Side-chain changes in a nanobody against dTDP-4-dehydrorhamnose 3,5-epimerase

A phenylalanine set among acidic residues marks this site on dTDP-4-dehydrorhamnose 3,5-epimerase, a bacterial enzyme of rhamnose synthesis. The binder is a nanobody, numbered sequentially along its chain. Every structure and outcome here is computed, and none is measured.

Target sequence: MINKKFTNRKIRDCNFEGVKFIEQDAYQDHRGYYYTVYDDTIDSKNNYVRDKISSSSKNVLRGIHGDYKTTKLITCVHGEVYCVIVDNREDSETFAEWSWEILSLHNRNILVLPPGVGLSYLILSESANILYKWAYDGDYPDIDEQFTLKWDDPILDIYWPIDKPILQPRDS

Starting binder: DVQLQESGGGLVQAGGSLRLSCAASGSVSSLRSMGWWRQAPGKEREFVARIIRQKYIFLADSVKGRFTISIDSAENTLALQMNRLKPEDTAVYYCFARNDNHYWGQGTQVTVSS

Predicted structure:
């Protein structure tokens, strides 16, 4: 039987204005499970125009990246990550604050981030795949609409569960 | 949990100075940031200055070089020294503080006459 019980989601606002955290059930039977990542009950107002997948190995840290144009929906479709978001909106009450969530295949949790919220994650499992859905009007954000914050920025004072993550040069 | 009491607002001529103070009481040791926001008539509230973990200072572009923010940790008092005031600085100035919750003061009026 497909799945009248599993169309419900629990949506809560996070500490940062406009950030949503979504927990949802999967339809499950003896063969496995499936669940809906996106439909208009999550976000009907944004025009999602680009989907991306990253695949990364254990101890890789991606981020902190963002821009002032894009809304992002993020979920882990394989593995497990320690996800850190940062409010980089200067006019926000929570500017320079950060929050964390575990995103994993097993919890199916989803984050929706408004423009100006930075995204990062550290792979905890042997590998992880993160699905992104990006919503923006017009063209891809210009370089001057983008920002990068250092994972170990002393202003942010982020707790990371490891000392020496694997980084690309942009993120160090 | 945290109570904020502002003082120091008033009327001043353009080019003049004012010093705003905000005394914090209650559970103040948990505060991660404190700052000042302002709201002019008919406008949205805007950021002015903040200090994060009593160390990292951020000022809005419109006030850089004119305003200074400081904190007296012993007295849990936040100050905003406002120099070379302009008529466009006229607003209600609100003290703001944050930990897991957010706290606002009652506001103090600053009026800069030309």
């Amino acid at each position: 039987m497909i799945n009248k019980k599993f169309t419900n989601r629990k949506i809560r606002d996070c500490n940062f204005e406009g950030v949503k955290f979504i927990e949802q059930d999967a339809y499950q039977d003896h063969r496995g499970y499936y669940y809906t990542v996106y439909d208009d009950t999550i976000d009907s107002k944004n025009n999602y125009v680009r989907d991306k997948i990253s695949s990364s190995s254990k101890n890789v840290l991606r981020g902190i990246h963002g821009d002032y144009k894009t809304t992002k929906l993020i979920t882990c479709v394989h593995g497990e990550v320690y996800c850190v978001i940062v409010d980089n909106r200067e006019d926000s009450e929570t500017f320079a604050e950060w929050s964390w969530e575990i995103l994993s295949l097993h919890n199916r949790n989803i984050l929706v981030l408004p423009p100006g919220v930075g995204l990062s994650y550290l792979i905890l499992s042997e590998s992880a795949n993160i699905l992104y859905k990006w919503a923006y009007d017009g063209d891809y954000p210009d370089i001057d609409e983008q920002f990068t914050l250092k994972w170990d920025d002393p202003i942010l004072d982020i707790y990371w569960p490891i000392d020496k993550p694997i980084l690309q040069p942009r993120d160090s | 949990d945290v109570q904020l009491q502002e003082s120091g607002g008033g009327l001043v001529q353009a080019g003049g100075s004012l010093r705003l103070s905000c005394a914090a009481s209650g559970s103040v040791s948990s505060l991660r940031s404190m700052g000042w926001w302002r709201q002019a008539p008919g406008k949205e509230r805007e950021f002015v200055a903040r200090i994060i973990r009593q160390k990292y200072i951020f000022l809005a572009d419109s006030v850089k070089g004119r305003f200074t923010i400081s904190i007296d940790s012993a007295e849990n008092t936040l100050a905003l020294q406002m120099n070379r005031l302009k008529p466009e600085d006229t607003a209600v100035y609100y003290c703001f503080a944050r930990n897991d919750n957010h706290y606002w003061g009652q506001g103090t009026q600053v009026t800069v006459s030309s």

That phenylalanine, target F95, ends a loop running from E90, followed by strand residues A96 and E97. A second loop supplies P154 to D157. In the starting model, the binder's CDR2 covers F95 and reaches the second loop, CDR3 and the framework surround E93, and arginines from CDR1 and CDR3 pair with E97. Each variant mutates the binder and is compared with the parent sequence, the best design up to that point.

For Y56->L/F96->Y, predicted binding deteriorates sharply. In the parent, Y56 of CDR2 rests on target P154 and I155, and F96 of CDR3 lies against target E93. One mutation removes a ring and the other adds a hydroxyl, but the variant has no reliable placement to show which matters.

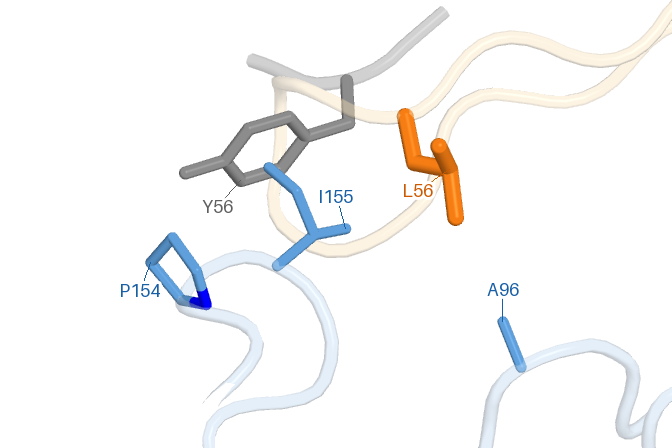
Y56->L near target A96, P154 and I155, with the old side chain gray, the new one orange and target residues blue. Throughout, dashed lines are the polar contacts of just the one model drawn; the description keeps to bonds found in a majority of the models.

With S33->Q/R53->K, predicted binding improves. In CDR1, Q33 grazes target E93 and F95, where serine made no stable contact. In CDR2, R53 lay against target I155 and hydrogen-bonded to the P154 and I155 backbone; lysine keeps the I155 bond and adds a salt bridge to D157. Framework W37 leaves target D91 and S92. The new charge pair may help, though neither mutation is tested alone. Both are carried forward.

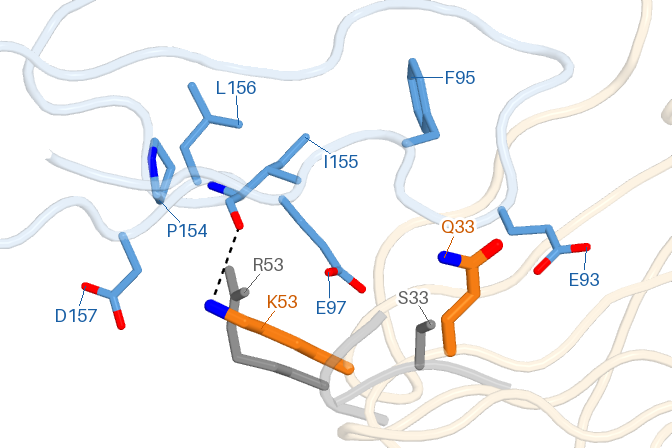
S33->Q/R53->K with target E93, F95, I155 and D157.

The I52->Y/F58->Y variant is predicted to engage the target far less strongly than the parent. Both original CDR2 side chains press on target F95. Tyrosines add bulk and hydroxyls that may suit this nonpolar contact poorly, although the model cannot place the variant with confidence.

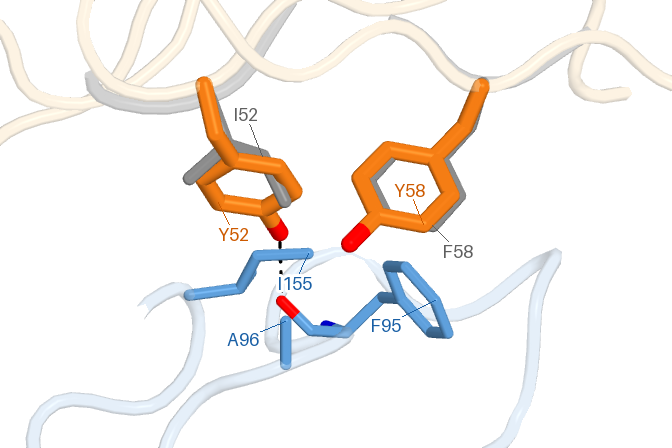
I52->Y/F58->Y near target F95, A96 and I155.

The expected effect of Y56->K/R98->N is to reduce binding. K56 gives up the tyrosine's contact with target I155. In CDR3, R98 lay along target T94 and E97 and formed a salt bridge to E97, whereas asparagine offers only a hydrogen bond. Binder R32 also loses its bridge to E97. Lost charge pairing and packing probably outweigh the gains, which include a bond from binder H102 to E97.

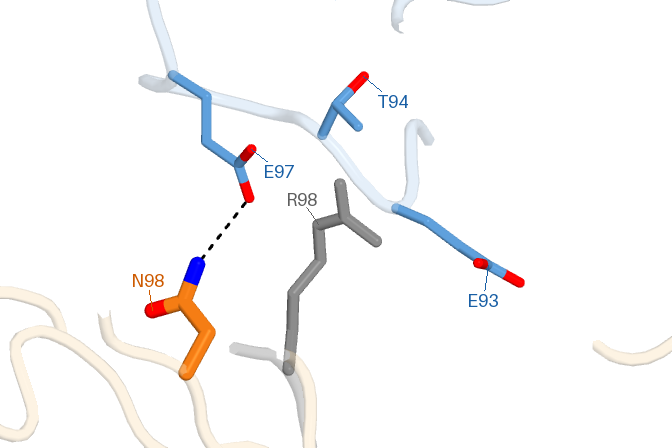
R98->N with target E93, T94 and E97.

For R50->N, modelled binding deteriorates greatly. R50 of CDR2 hydrogen-bonds to the backbone of target E90 and S92 while lying against F95. Asparagine is polar but short and neutral, and probably cannot span these partners. This mutation alone is enough to leave the binding position uncertain.

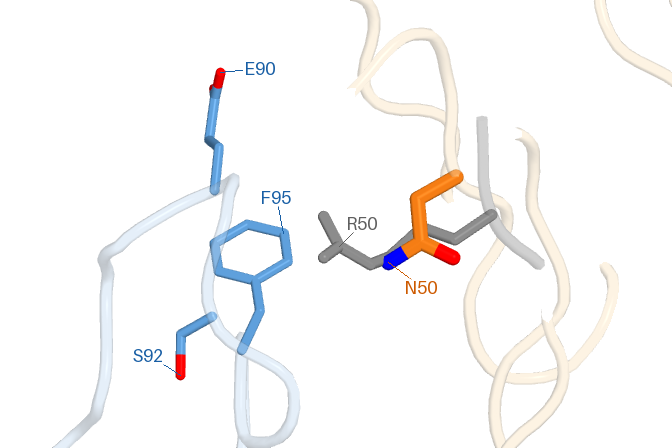
R50->N near target E90, S92 and F95.

With Y56->Q, predicted binding worsens. Glutamine only brushes target I155, on which the tyrosine rested. Binder Q33 gains a bond to the F95 backbone and W37 returns to target S92, without making up the difference. A broad ring appears to cover I155 better than a flexible polar chain.

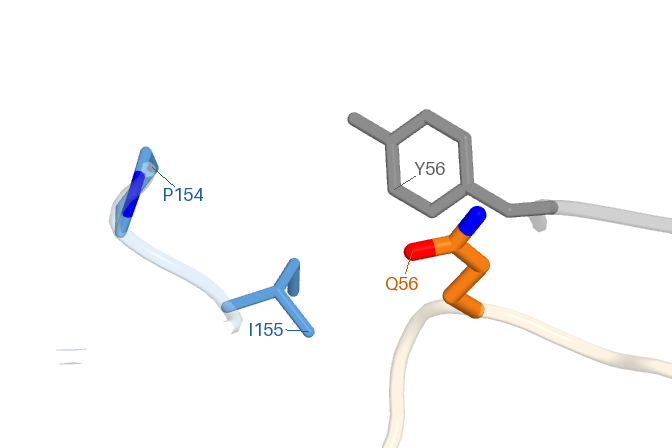
Y56->Q beside target P154 and I155.

The I52->V/F96->E variant is expected to bind much less strongly than the parent. Valine shortens a side chain touching target F95, and glutamate puts a negative charge where a ring met target E93. Repulsion is plausible, but no dependable complex emerges.

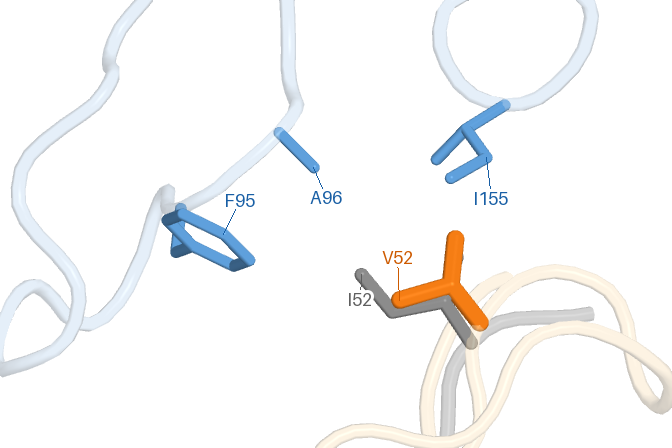
I52->V near target F95, A96 and I155.

What I52->L/F96->D does to predicted binding is reduce it severely. Leucine changes the branching next to target F95, and aspartate again sets an acid by E93. The variant finds no clear position, and because both mutations arrive together, leucine itself cannot be judged.

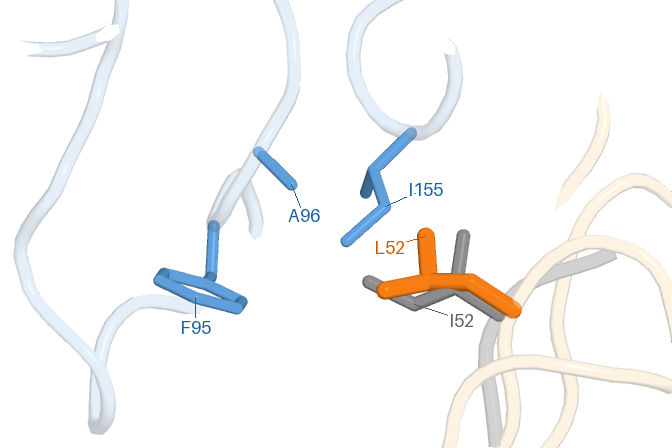
I52->L near target F95, A96 and I155.

For R50->I/F58->L, computed binding falls steeply, with no trustworthy placement. Both original residues touch target F95. The replacements are hydrophobic, but leucine lacks a ring, and the isoleucine side chain cannot donate the arginine's hydrogen bonds to the E90 and S92 backbone.

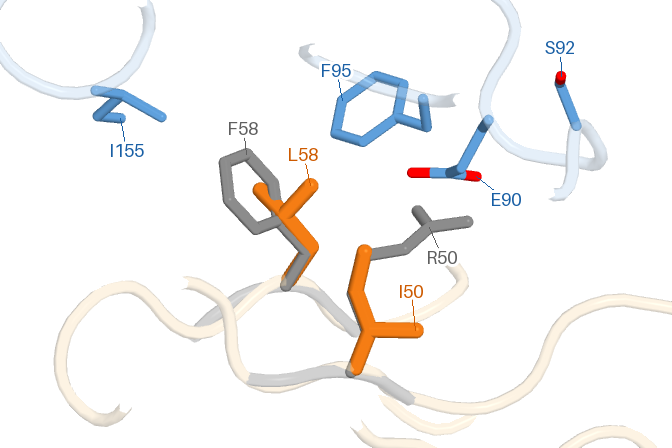
R50->I/F58->L laid onto the earlier design's pose, with target E90, S92, F95 and I155.

With V28->I, predicted binding improves. Neither residue at this CDR1 position makes lasting contact with the target, so the contacts do not explain the gain. I28 joins the parent sequence.

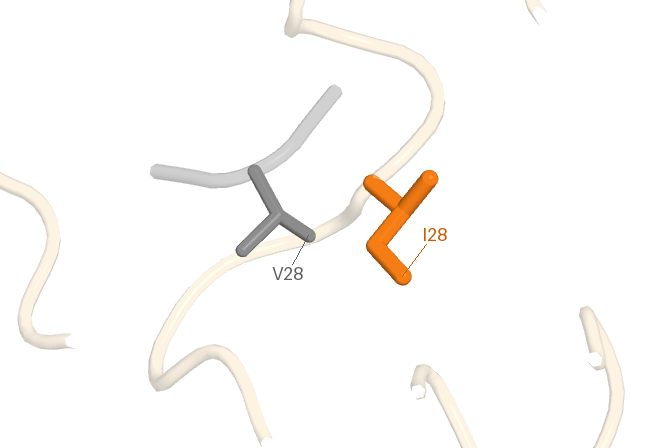
V28->I, with the old binder laid onto the new pose and no target residue close enough to draw.

The F58->R/F96->L variant engages the target far less strongly in the prediction. In this parent, F58 touches target F95 and I155, and binder F96 covers E93. Both rings are lost, and a charge arrives beside two nonpolar residues. The resulting complex is too uncertain to separate these effects.

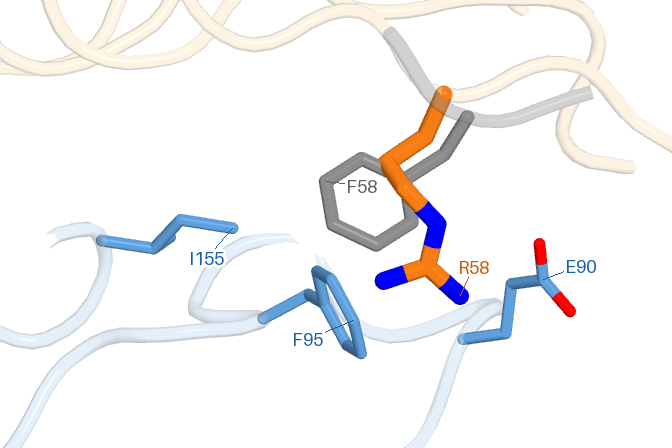
F58->R near target E90, F95 and I155.

The predicted effect of R50->F/F58->S is a large reduction in binding. Phenylalanine cannot reproduce the arginine's bond to the target E90 backbone, and serine is probably too small to cover F95 and I155. The variant has no well-defined position.

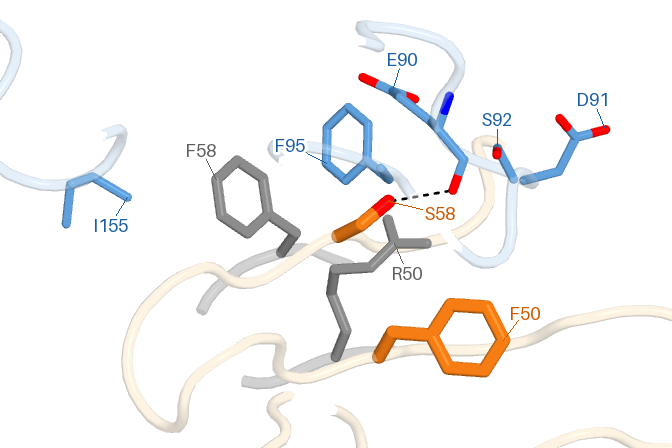
R50->F/F58->S near target E90, S92, F95 and I155.

For Q54->N/H102->S, modelled binding improves. Position 54 in CDR2 has no stable target contact before or after. In CDR3, the smaller serine preserves the histidine's hydrogen bond to target E93, and binder Q33 gains one to the E93 backbone. That extra bond may contribute, but neither mutation can be credited separately. Both are retained.

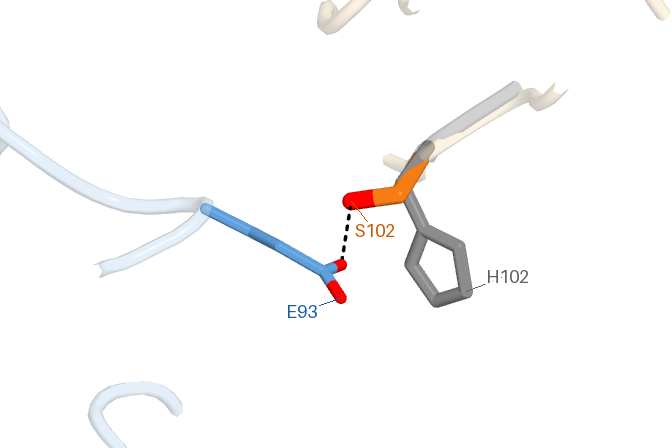
H102->S beside target E93.

With R50->F/S102->Q, predicted binding worsens greatly, and the placement becomes unreliable. Glutamine lengthens the side chain that bonded to target E93. Phenylalanine removes the donors to the E90 and S92 backbone, a likely cause given the result for R50->N alone.

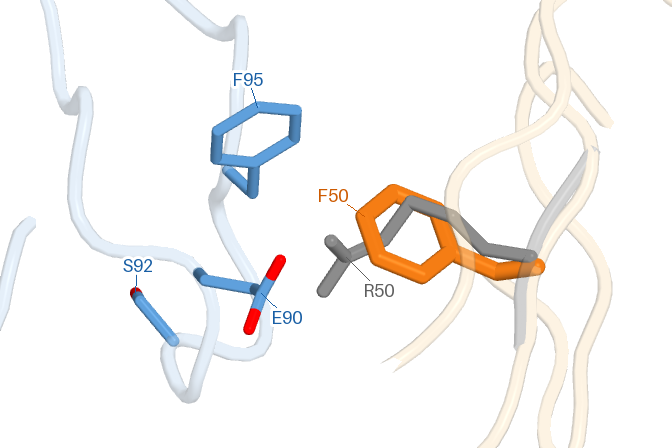
R50->F laid onto the earlier design's pose, with target E90, S92 and F95.

The Y56->F/F58->D variant is expected to bind less strongly than the parent. F56 keeps the contact with target I155 and adds P154, while D58 only skims the F95 ring on which F58 rested. Binder R32, Q33 and R50 each lose a bond to the target backbone, though I52 and K53 gain contacts with the second loop. Poorer cover of F95 is a plausible cause, but the mutations are not separated.

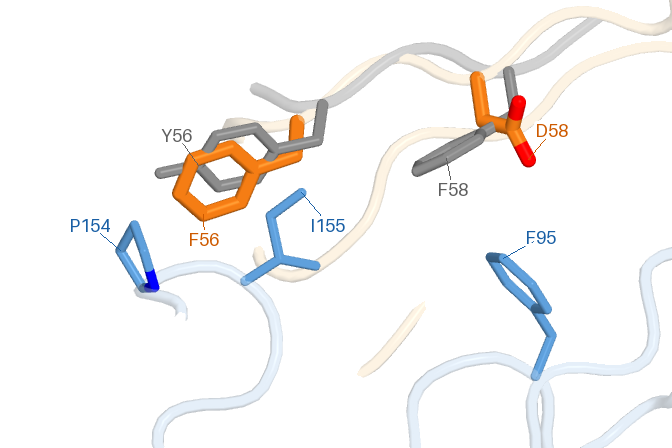
Y56->F/F58->D with target F95, P154 and I155.

What S29->L/R32->F does in CDR1 is reduce predicted binding. Position 29 forms no persistent target contact with either residue. F32 lies against target A96 and E97 but loses the arginine's hydrogen bond to the A96 backbone, and an uncharged ring probably suits the neighboring acid less well.

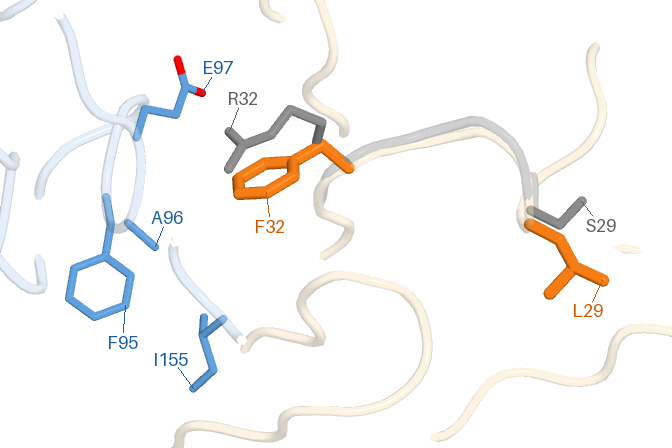
S29->L/R32->F with target F95, A96, E97 and I155.

The best design carries V28->I/S33->Q/R53->K/Q54->N/H102->S. It is predicted to bind far better than the starting binder, and its interface is modelled with confidence.

Final binder: DVQLQESGGGLVQAGGSLRLSCAASGSISSLRQMGWWRQAPGKEREFVARIIKNKYIFLADSVKGRFTISIDSAENTLALQMNRLKPEDTAVYYCFARNDNSYWGQGTQVTVSS

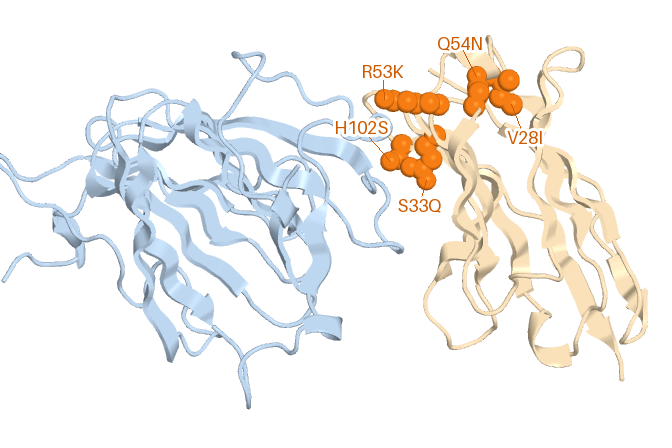
The final complex, with the target pale blue, the binder pale orange and side chains that differ from the start as orange spheres.

The predictions favor nonpolar cover for target F95 and I155, surrounded by hydrogen-bond donors and positive charges. Binder R50 has the clearest support, touching F95 while bonding to the E90 and S92 backbone. I52 and F58 complete the cover of F95, and an aromatic residue at 56 suits I155. Target E93 lies against binder F96 and W104 and takes hydrogen bonds from Q33 and S102, while framework F47 meets target E90 and D91. At the edges, the favored design places R32 and R98 by target E97 and K53 by D157.

The models argue against replacing R50 with a shorter or nonpolar residue, or putting a flexible polar chain at 56. They also disfavor acids at 58 or 96, changes to I52 and removal of the arginines near E97, although that evidence comes only from paired mutations.